# Nanobody mutations against an Actinomycetes heme-binding protein

The target is a heme-binding protein from Actinomycetes, possibly a single domain of it.

Target sequence: MSQLTLEHAQKLSAAACDKAREIGVAMTVAIVDAGGHLVSLTRMDGAPFVVTEIAIGKAYTAASFGMPTSDVAERFADRVQFTTAIQVATQGRFMLSKGGLPIVADGRTIGGIAASGGTGEQDVTVVQAALT

Starting nanobody, numbered sequentially rather than by an antibody scheme: QVQLQESGGGLVQPGGSLRLSCAASGSSGRLILVGWYRQDPGKGRELVALIFPGGGAAYAGSVKGRFTISRDNAKNTVYLEMSSLKPEDTAVYYCNAMYNIGGDKLEEFWGQGTQVTVSS

Here is the predicted structure of the unmutated complex.
């Protein structure tokens, strides 16, 4: 059964940071395991401090639902009572902005990865490059 | 395919207590969360409580402090402990479970409901 290892997370984070440098945006990259626990957090020099918690939350959200954070946002856009309850149940770790993607192995979600620091499109580009 | 069976409803006096159970059978991917909803006649279903497999829970304001949601992983069963029941809690209570069934596909499953009646 595949599990997310630290070595795997470090490779993904390095690839995400390489892509962020290529597109010229300083980002924070967060990776959580299938249980939502932080495995790796990399803040590039110059990345705004506020995006650290955002990156962690997006990674958590993608891992929890097994889907991109943009898709979670779209799926539940009209269920405000539900998404508010999730915010409470997760103690504020539920983040719906673009840039969180599930890490999948053998058809199963083994974690989540997210980047924050650019536009939503830039954040997605960075993490998608790491997963490809 | 997941099937959900609620039990534990009934008639109770104001101030009384009930324990609802939601037993899941079958399999349909990875469980994301379980919730309890309730419905008055002629109205939509409203969220009462939800719980993640790891134990994080939330409650509607109208039941906070009186209801407790919990999960027994070994029995694949979620409970709603209801105390200090009021006539306003009278409703059909539904269990809902949300699964990721592969890729980015989510599926919700509902039980058939259990009646709770709080009558003075």
């Amino acid at each position: 059964m595949s599990q997310l290892t630290l070595e795997h997370a470090q490779k993904l984070s390095a690839a995400a940071c390489d892509k962020a440098r290529e597109i010229g945006v300083a980002m924070t990259v967060a990776i959580v395991d299938a249980g939502g626990h932080l495995v790796s957090l990399t803040r590039m020099d110059g990345a705004p401090f506020v995006v650290t918690e955002i990156a962690i939350g997006k990674a958590y959200t993608a891992a929890s639902f097994g889907m991109p954070t943009s898709d979670v946002a779209e799926r539940f856009a009209d269920r405000v009572q539900f998404t508010t309850a999730i915010q409470v149940a997760t103690q504020g770790r539920f983040m719906l902005s673009k840039g969180g993607l599930p890490i999948v192995a053998d058809g199963r979600t083994i974690g989540g990865i997210a980047a924050s620091g650019g536009t939503g499109e830039q954040d997605v580009t960075v993490v998608q490059a790491a997963l490809t | 395919q997941v099937q959900l069976q609620e039990s534990g409803g009934g008639l109770v006096q104001p101030g009384g207590s009930l324990r609802l159970s939601c037993a899941a059978s079958g399999s349909s991917g990875r469980l994301i969360l379980v919730g309890w909803y309730r419905q008055d006649p002629g109205k939509g279903r409203e969220l009462v409580a939800l719980i993640f497999p790891g134990g994080g829970a939330a409650y509607a304001g109208s039941v906070k402090g009186r209801f407790t949601i919990s999960r027994d992983n070994a029995k694949n069963t979620v409970y709603l402990e209801m105390s200090s029941l009021k006539p306003e809690d009278t409703a059909v209570y539904y269990c809902n479970a949300m699964y990721n069934i592969g890729g980015d596909k989510l599926e919700e499953f509902w039980g058939q409901g259990t009646q709770v009646t709080v009558s003075s």

All structures and binding effects here are inferred by computation, and none is measured.

## L50D

What L50D does, in the prediction, is sharply reduce binding relative to the baseline, the best design so far and at this point the starting nanobody. The binder's L50, in CDR2, rests against F82 and A85 on a helical stretch of the target. With aspartate there, no reliable bound arrangement emerges. A likely reason is that a carboxylate must shed water to enter this nonpolar patch and finds no partner in return. L50 stays.

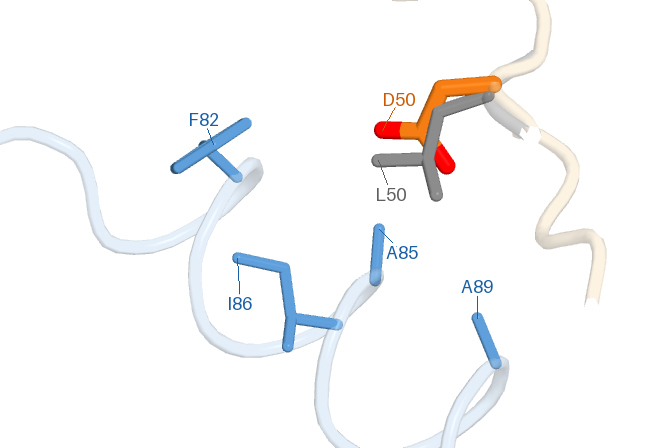
L50D laid onto the baseline's pose near target residues F82, A85, I86 and A89, with the old side chain gray, the new one orange and the target's residues blue. Throughout, dashed lines are the polar contacts of just the one model drawn; some don't hold up in repeat predictions, and the text doesn't count them.

## D104Y

There is reason to expect that D104Y makes binding much stronger. The binder's D104, in CDR3, touches the target's M67 and forms a backbone hydrogen bond with R75, but it also sits near the like charge of the target's D71. Tyrosine gives up that hydrogen bond, keeps M67 and reaches the target's P68 and P102. Removing the repulsion probably helps, as does laying an aromatic face against proline rings. This candidate becomes the baseline.

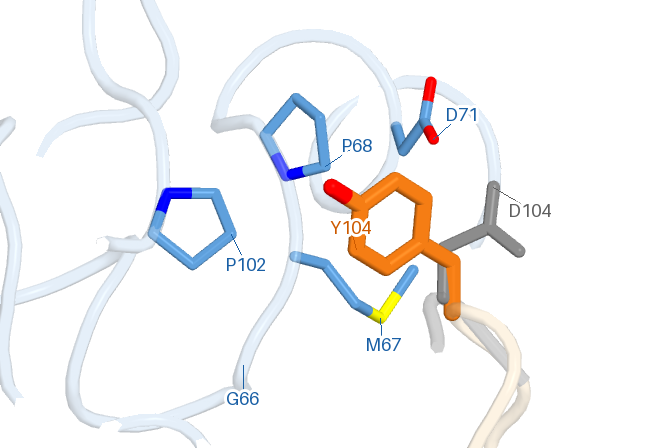
D104Y with target residues G66, M67, P68, D71 and P102.

## Y104L

The interaction made by the Y104L variant is predicted to lose a great deal of strength against the baseline. The binder's tyrosine spans the target's M67, P68 and P102, whereas the leucine candidate has no dependable placement on the target. Leucine also avoids a charge conflict with the target's D71, so neutrality alone seems insufficient. The ring's reach and flat shape probably matter, and Y104 is retained.

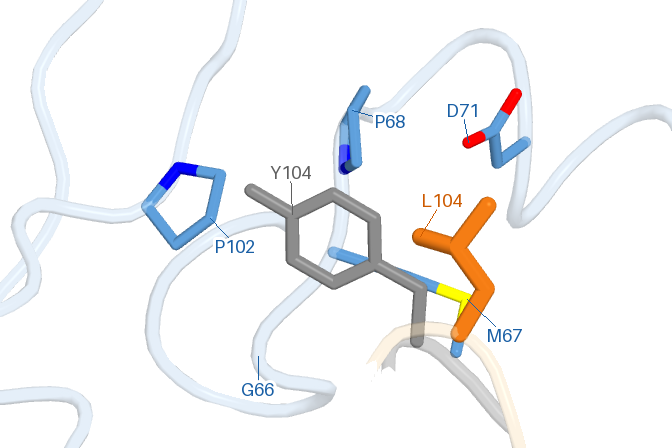
Y104L with target residues G66, M67, P68, D71 and P102.

## L33V and M98Y

As for L33V with M98Y, the binder is expected to end up binding far worse. In CDR1, L33 contacts the target's F82 and I86, while valine contacts F65 and F82. In CDR3, M98 lies against the target's F76 and F82, while tyrosine keeps F76, leaves F82 and hydrogen-bonds to R79. Elsewhere, the binder's L50 picks up the target's I86, and its F52 loses A89.

A rigid ring may fit beside the target's phenylalanines less well than flexible methionine, although this pairing cannot separate the mutations. Neither is carried forward from this candidate.

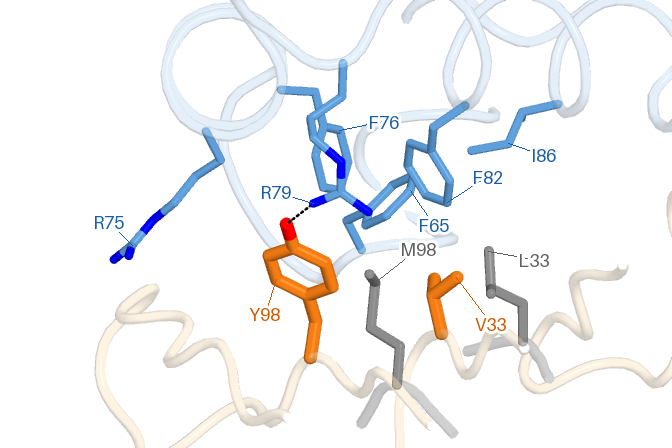
M98Y and L33V with target residues F65, R75, F76, R79, F82 and I86.

## L50K

Introducing L50K into the binder greatly lowers its predicted affinity for the target. In place of leucine's contacts with the target's F82 and A85, the model offers no trustworthy complex. Lysine has a long hydrocarbon stem, but its charged tip is probably as costly to bury here as aspartate. The baseline keeps L50.

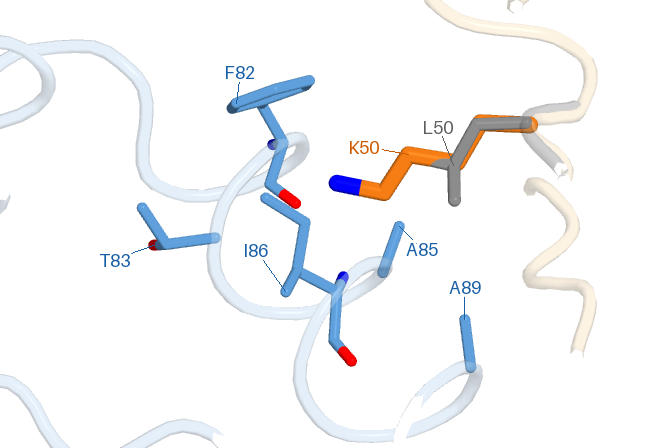
L50K laid onto the baseline's pose, with target residues F82, T83, A85, I86 and A89.

## R30W and Y104A

What R30W and Y104A do together is cut predicted binding severely. In the baseline, R30 in CDR1 hydrogen-bonds to the target backbone at A63 and S64, and Y104 covers the target's M67, P68 and P102. The candidate's position on the target is too uncertain to assign new contacts. Tryptophan lacks arginine's flexible, hydrogen-bonding tip, and alanine removes the ring at 104, so either could be responsible. Both are discarded.

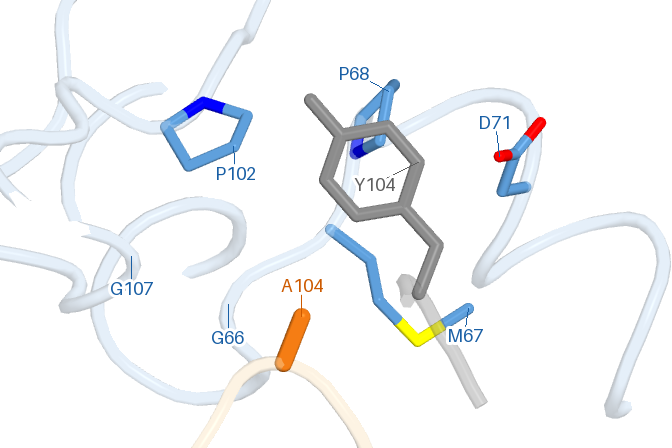
Y104A laid onto the baseline's pose, with target residues G66, M67, P68, D71, P102 and G107.

## F52L

There is reason to expect that F52L strengthens binding. The binder's F52, in CDR2, meets the target's helical residues I86, A89 and T90. Leucine keeps A89 and T90 but no longer reaches I86, so the contacts alone do not explain the gain. A smaller nonpolar side chain may simply settle more comfortably against the helix. L52 joins Y104 in the new baseline.

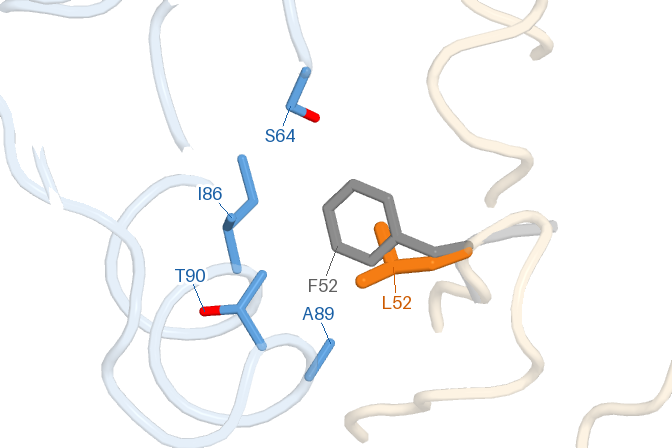
F52L with target residues S64, I86, A89 and T90.

## L33V and L106I

The interaction made by the variant with L33V and L106I gains predicted strength over the baseline. The binder's V33 keeps leucine's partners on the target, F82 and I86. In CDR3, I106 keeps the target's M67 and F76 but releases F65. Meanwhile, the binder's N100 comes to rest against that F65, and its L50 extends to the target's I86.

These modest changes of shape may let neighboring side chains fit more closely, but neither mutation can be credited alone. Both enter the baseline. L33V also appears in the much weaker M98Y candidate, which shows how little a paired result says about either member.

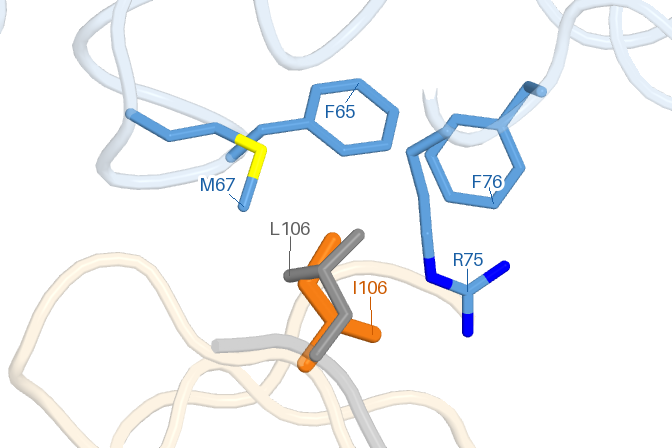
L106I with target residues F65, M67, R75 and F76.

## L50R

As for L50R, the binder ends up binding far worse in the prediction. Its L50 now touches the target's F82, A85 and I86, and arginine leaves the complex without a credible geometry. Aspartate, lysine and arginine differ in length and in sign of charge yet fare alike, which suggests that this patch resists buried charge in general. L50 remains.

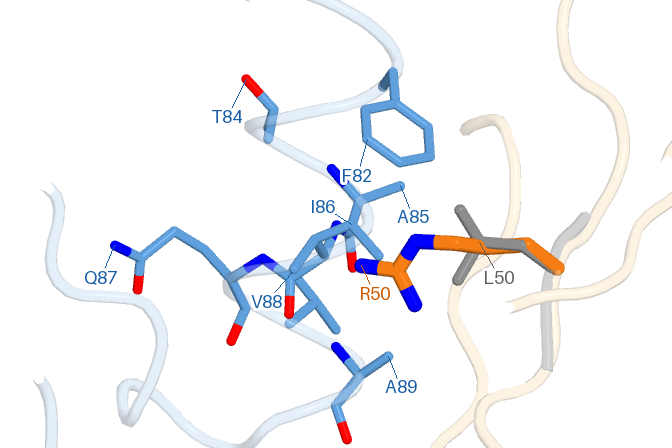
L50R laid onto the baseline's pose, with target residues F82, T84, A85, I86, Q87, V88 and A89.

## R30Y

Introducing R30Y into the binder lowers its computed affinity substantially. In the current baseline, R30 hydrogen-bonds to the backbone of the target's loop residue A34. Tyrosine only grazes the target's A34, A63 and S64. Exposed backbone probably suits a long, flexible hydrogen-bond donor better than a stiff ring, a reading also consistent with the candidate containing R30W. R30 is kept.

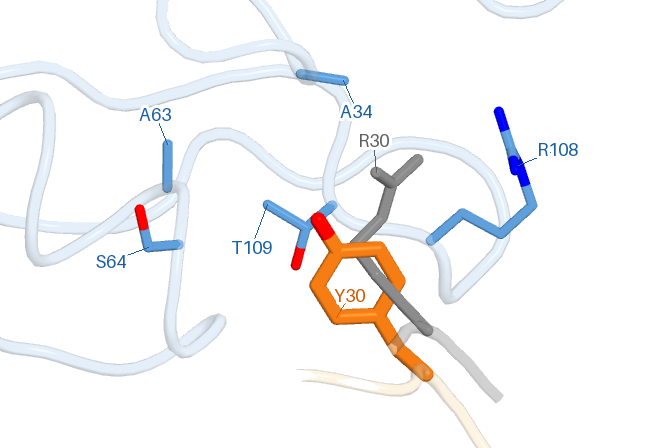
R30Y with target residues A34, A63, S64, R108 and T109.

## E108D

What E108D does, basically, is leave predicted binding about as it was. The binder's E108, in CDR3, forms salt bridges with the target's R75 and R79, while the shorter aspartate holds no persistent contact. The contacts do not account for this tolerance, though a nearby negative charge may still attract the arginines without a fixed pairing. With no clear gain, the baseline keeps E108.

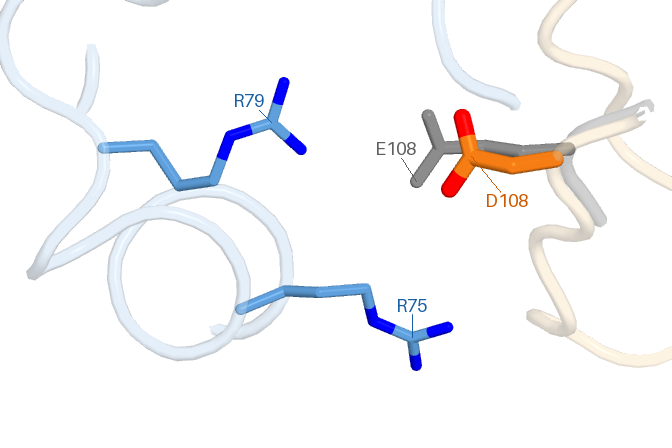
E108D with target residues R75 and R79.

## E108A

There is reason to expect that E108A makes binding much weaker. Like aspartate, alanine loses the salt bridges to the target's R75 and R79 and forms no lasting contact of its own. Unlike aspartate, it also removes the negative charge. The comparison suggests that charge matters more here than the exact geometry of the bridges. The mutation is dropped.

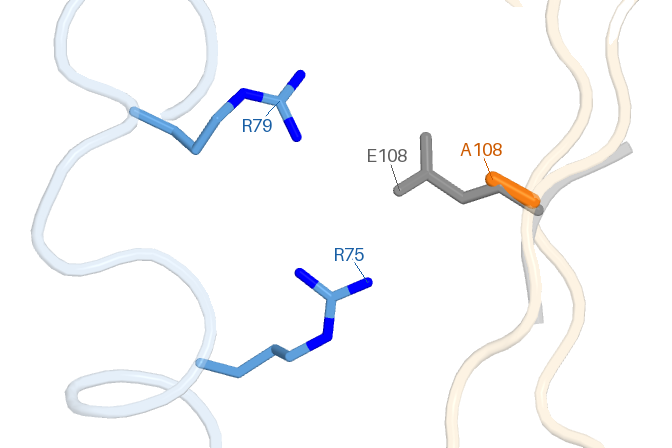
E108A with target residues R75 and R79.

## M98R

The interaction made by the M98R variant is modelled as far weaker than the baseline's. Arginine preserves methionine's contacts with the target's F76 and F82 but brings a positive charge close to the target's R79. The binder's framework residue Y37 loses its hydrogen bond to R79, and its E108 loses the salt bridges to R75 and R79. Repulsion plausibly unsettles this whole polar network, even though the nonpolar contacts survive. M98 stays.

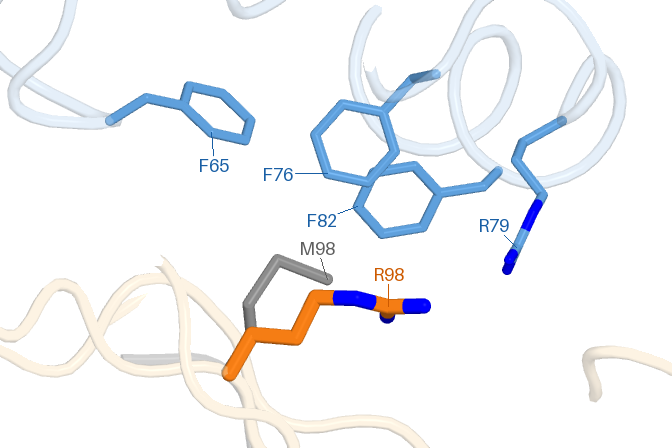
M98R with target residues F65, F76, R79 and F82.

## V33A and E108L

As for V33A with E108L, the binder is predicted to end up binding worse. A33 no longer holds the target's F82 and I86, and L108 makes no stable contact in place of the salt bridges to R75 and R79. The binder's Y37 also loses its hydrogen bond to the target's R79, and its N100 no longer leans on F65.

Both lost nonpolar surface and lost charge could contribute. The contacts do not explain why the decline is milder than for E108A alone. The baseline is unchanged.

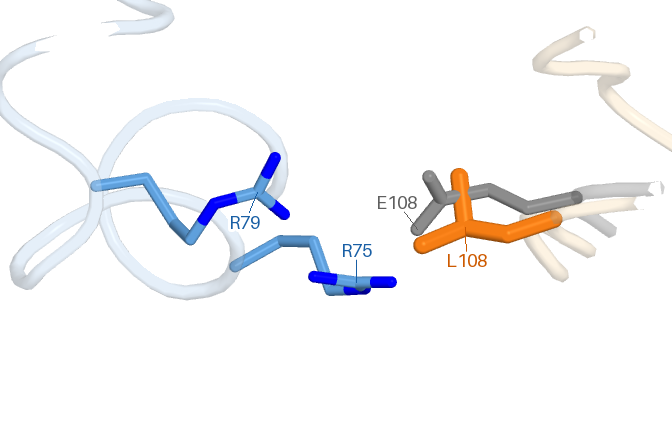
E108L with target residues R75 and R79.

## M98E

Introducing M98E into the binder lowers its expected affinity. Glutamate forms a salt bridge with the target's R79 but gives up methionine's contacts with F76 and F82. The binder's E108 also loses its bridge to the target's R75, and its N100 loses side-on contact with F65. The new ion pair apparently cannot repay those losses. Taken with M98R, this suggests that the position is best left nonpolar, and M98 is retained.

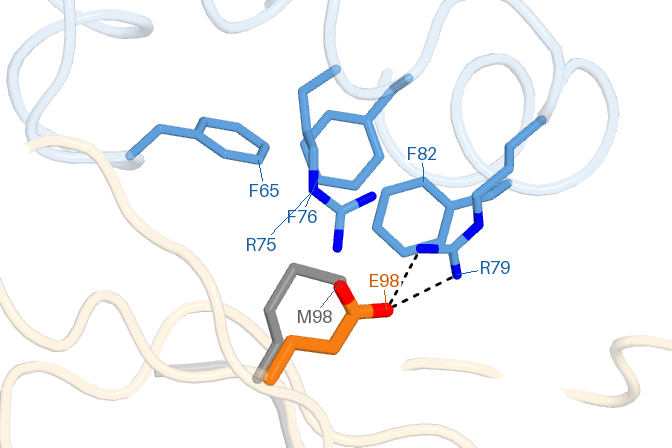
M98E with target residues F65, R75, F76, R79 and F82.

## Y104F and E108Q

What Y104F and E108Q do in combination is reduce predicted binding. The binder's F104 keeps tyrosine's contacts with the target's M67, P68 and P102. Its Q108 merely brushes the target's R79, where glutamate bridges both R75 and R79. The missing charge is the likelier cause, in line with E108A, but a role for the tyrosine hydroxyl cannot be excluded. Neither mutation is adopted.

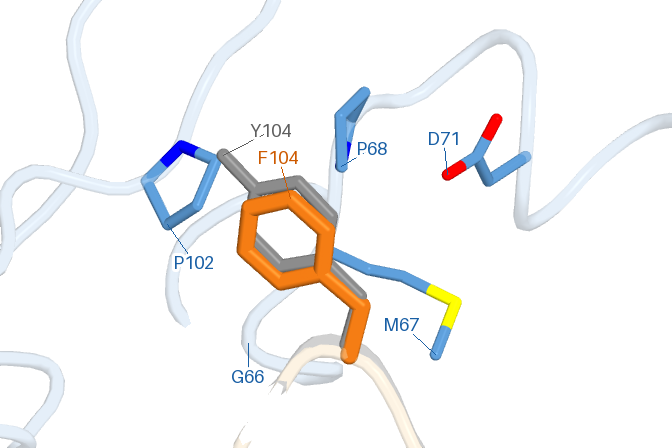
Y104F with target residues G66, M67, P68, D71 and P102.

## The resulting design

The best design carries L33V, F52L, D104Y and L106I. It is predicted to bind far better than the starting nanobody, and its interface is modelled with confidence.

Final sequence: QVQLQESGGGLVQPGGSLRLSCAASGSSGRLIVVGWYRQDPGKGRELVALILPGGGAAYAGSVKGRFTISRDNAKNTVYLEMSSLKPEDTAVYYCNAMYNIGGYKIEEFWGQGTQVTVSS

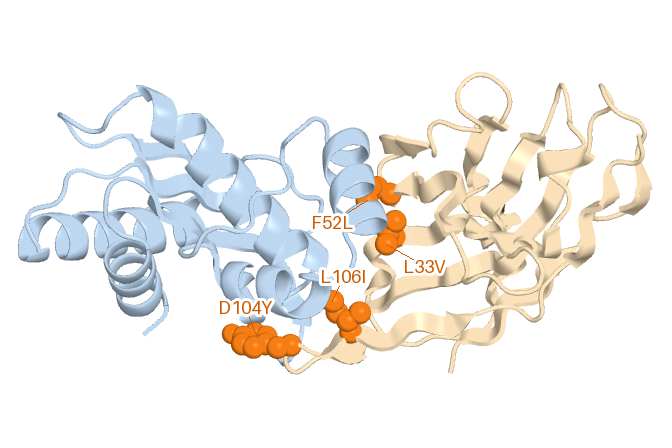
The whole final complex, with the target pale blue, the binder pale orange and the side chains that differ from the start as orange spheres.

## What this target wants from a binder

The predictions favor moderately sized nonpolar side chains against the target's helical surface from F82 to T90, supplied by the binder's V33, L50, L52 and A58. Leucine is preferred to phenylalanine at binder position 52, and every charged residue tried at 50 is strongly disfavored. The binder's I32, M98 and I106 extend this nonpolar contact over the target's F65, M67, F76 and F82. At 98, methionine fares better than either charge, especially a positive one beside the target's R79.

At binder position 104, the predictions favor an aromatic ring across the target's M67, P68 and P102. Tyrosine is the best supported choice, well ahead of leucine or of an aspartate near the target's D71.

The favored polar contacts are a negative charge at binder position 108, either glutamate or aspartate, facing the target's R75 and R79, and arginine rather than an aromatic residue at 30, where it reaches the target backbone. The binder's Y37 and N100 add hydrogen bonds to the target's R79 and to the backbone of F65 and G66, though neither position is varied. Overall, the predictions favor preserving this polar network and disfavor trading nonpolar contact for a new salt bridge.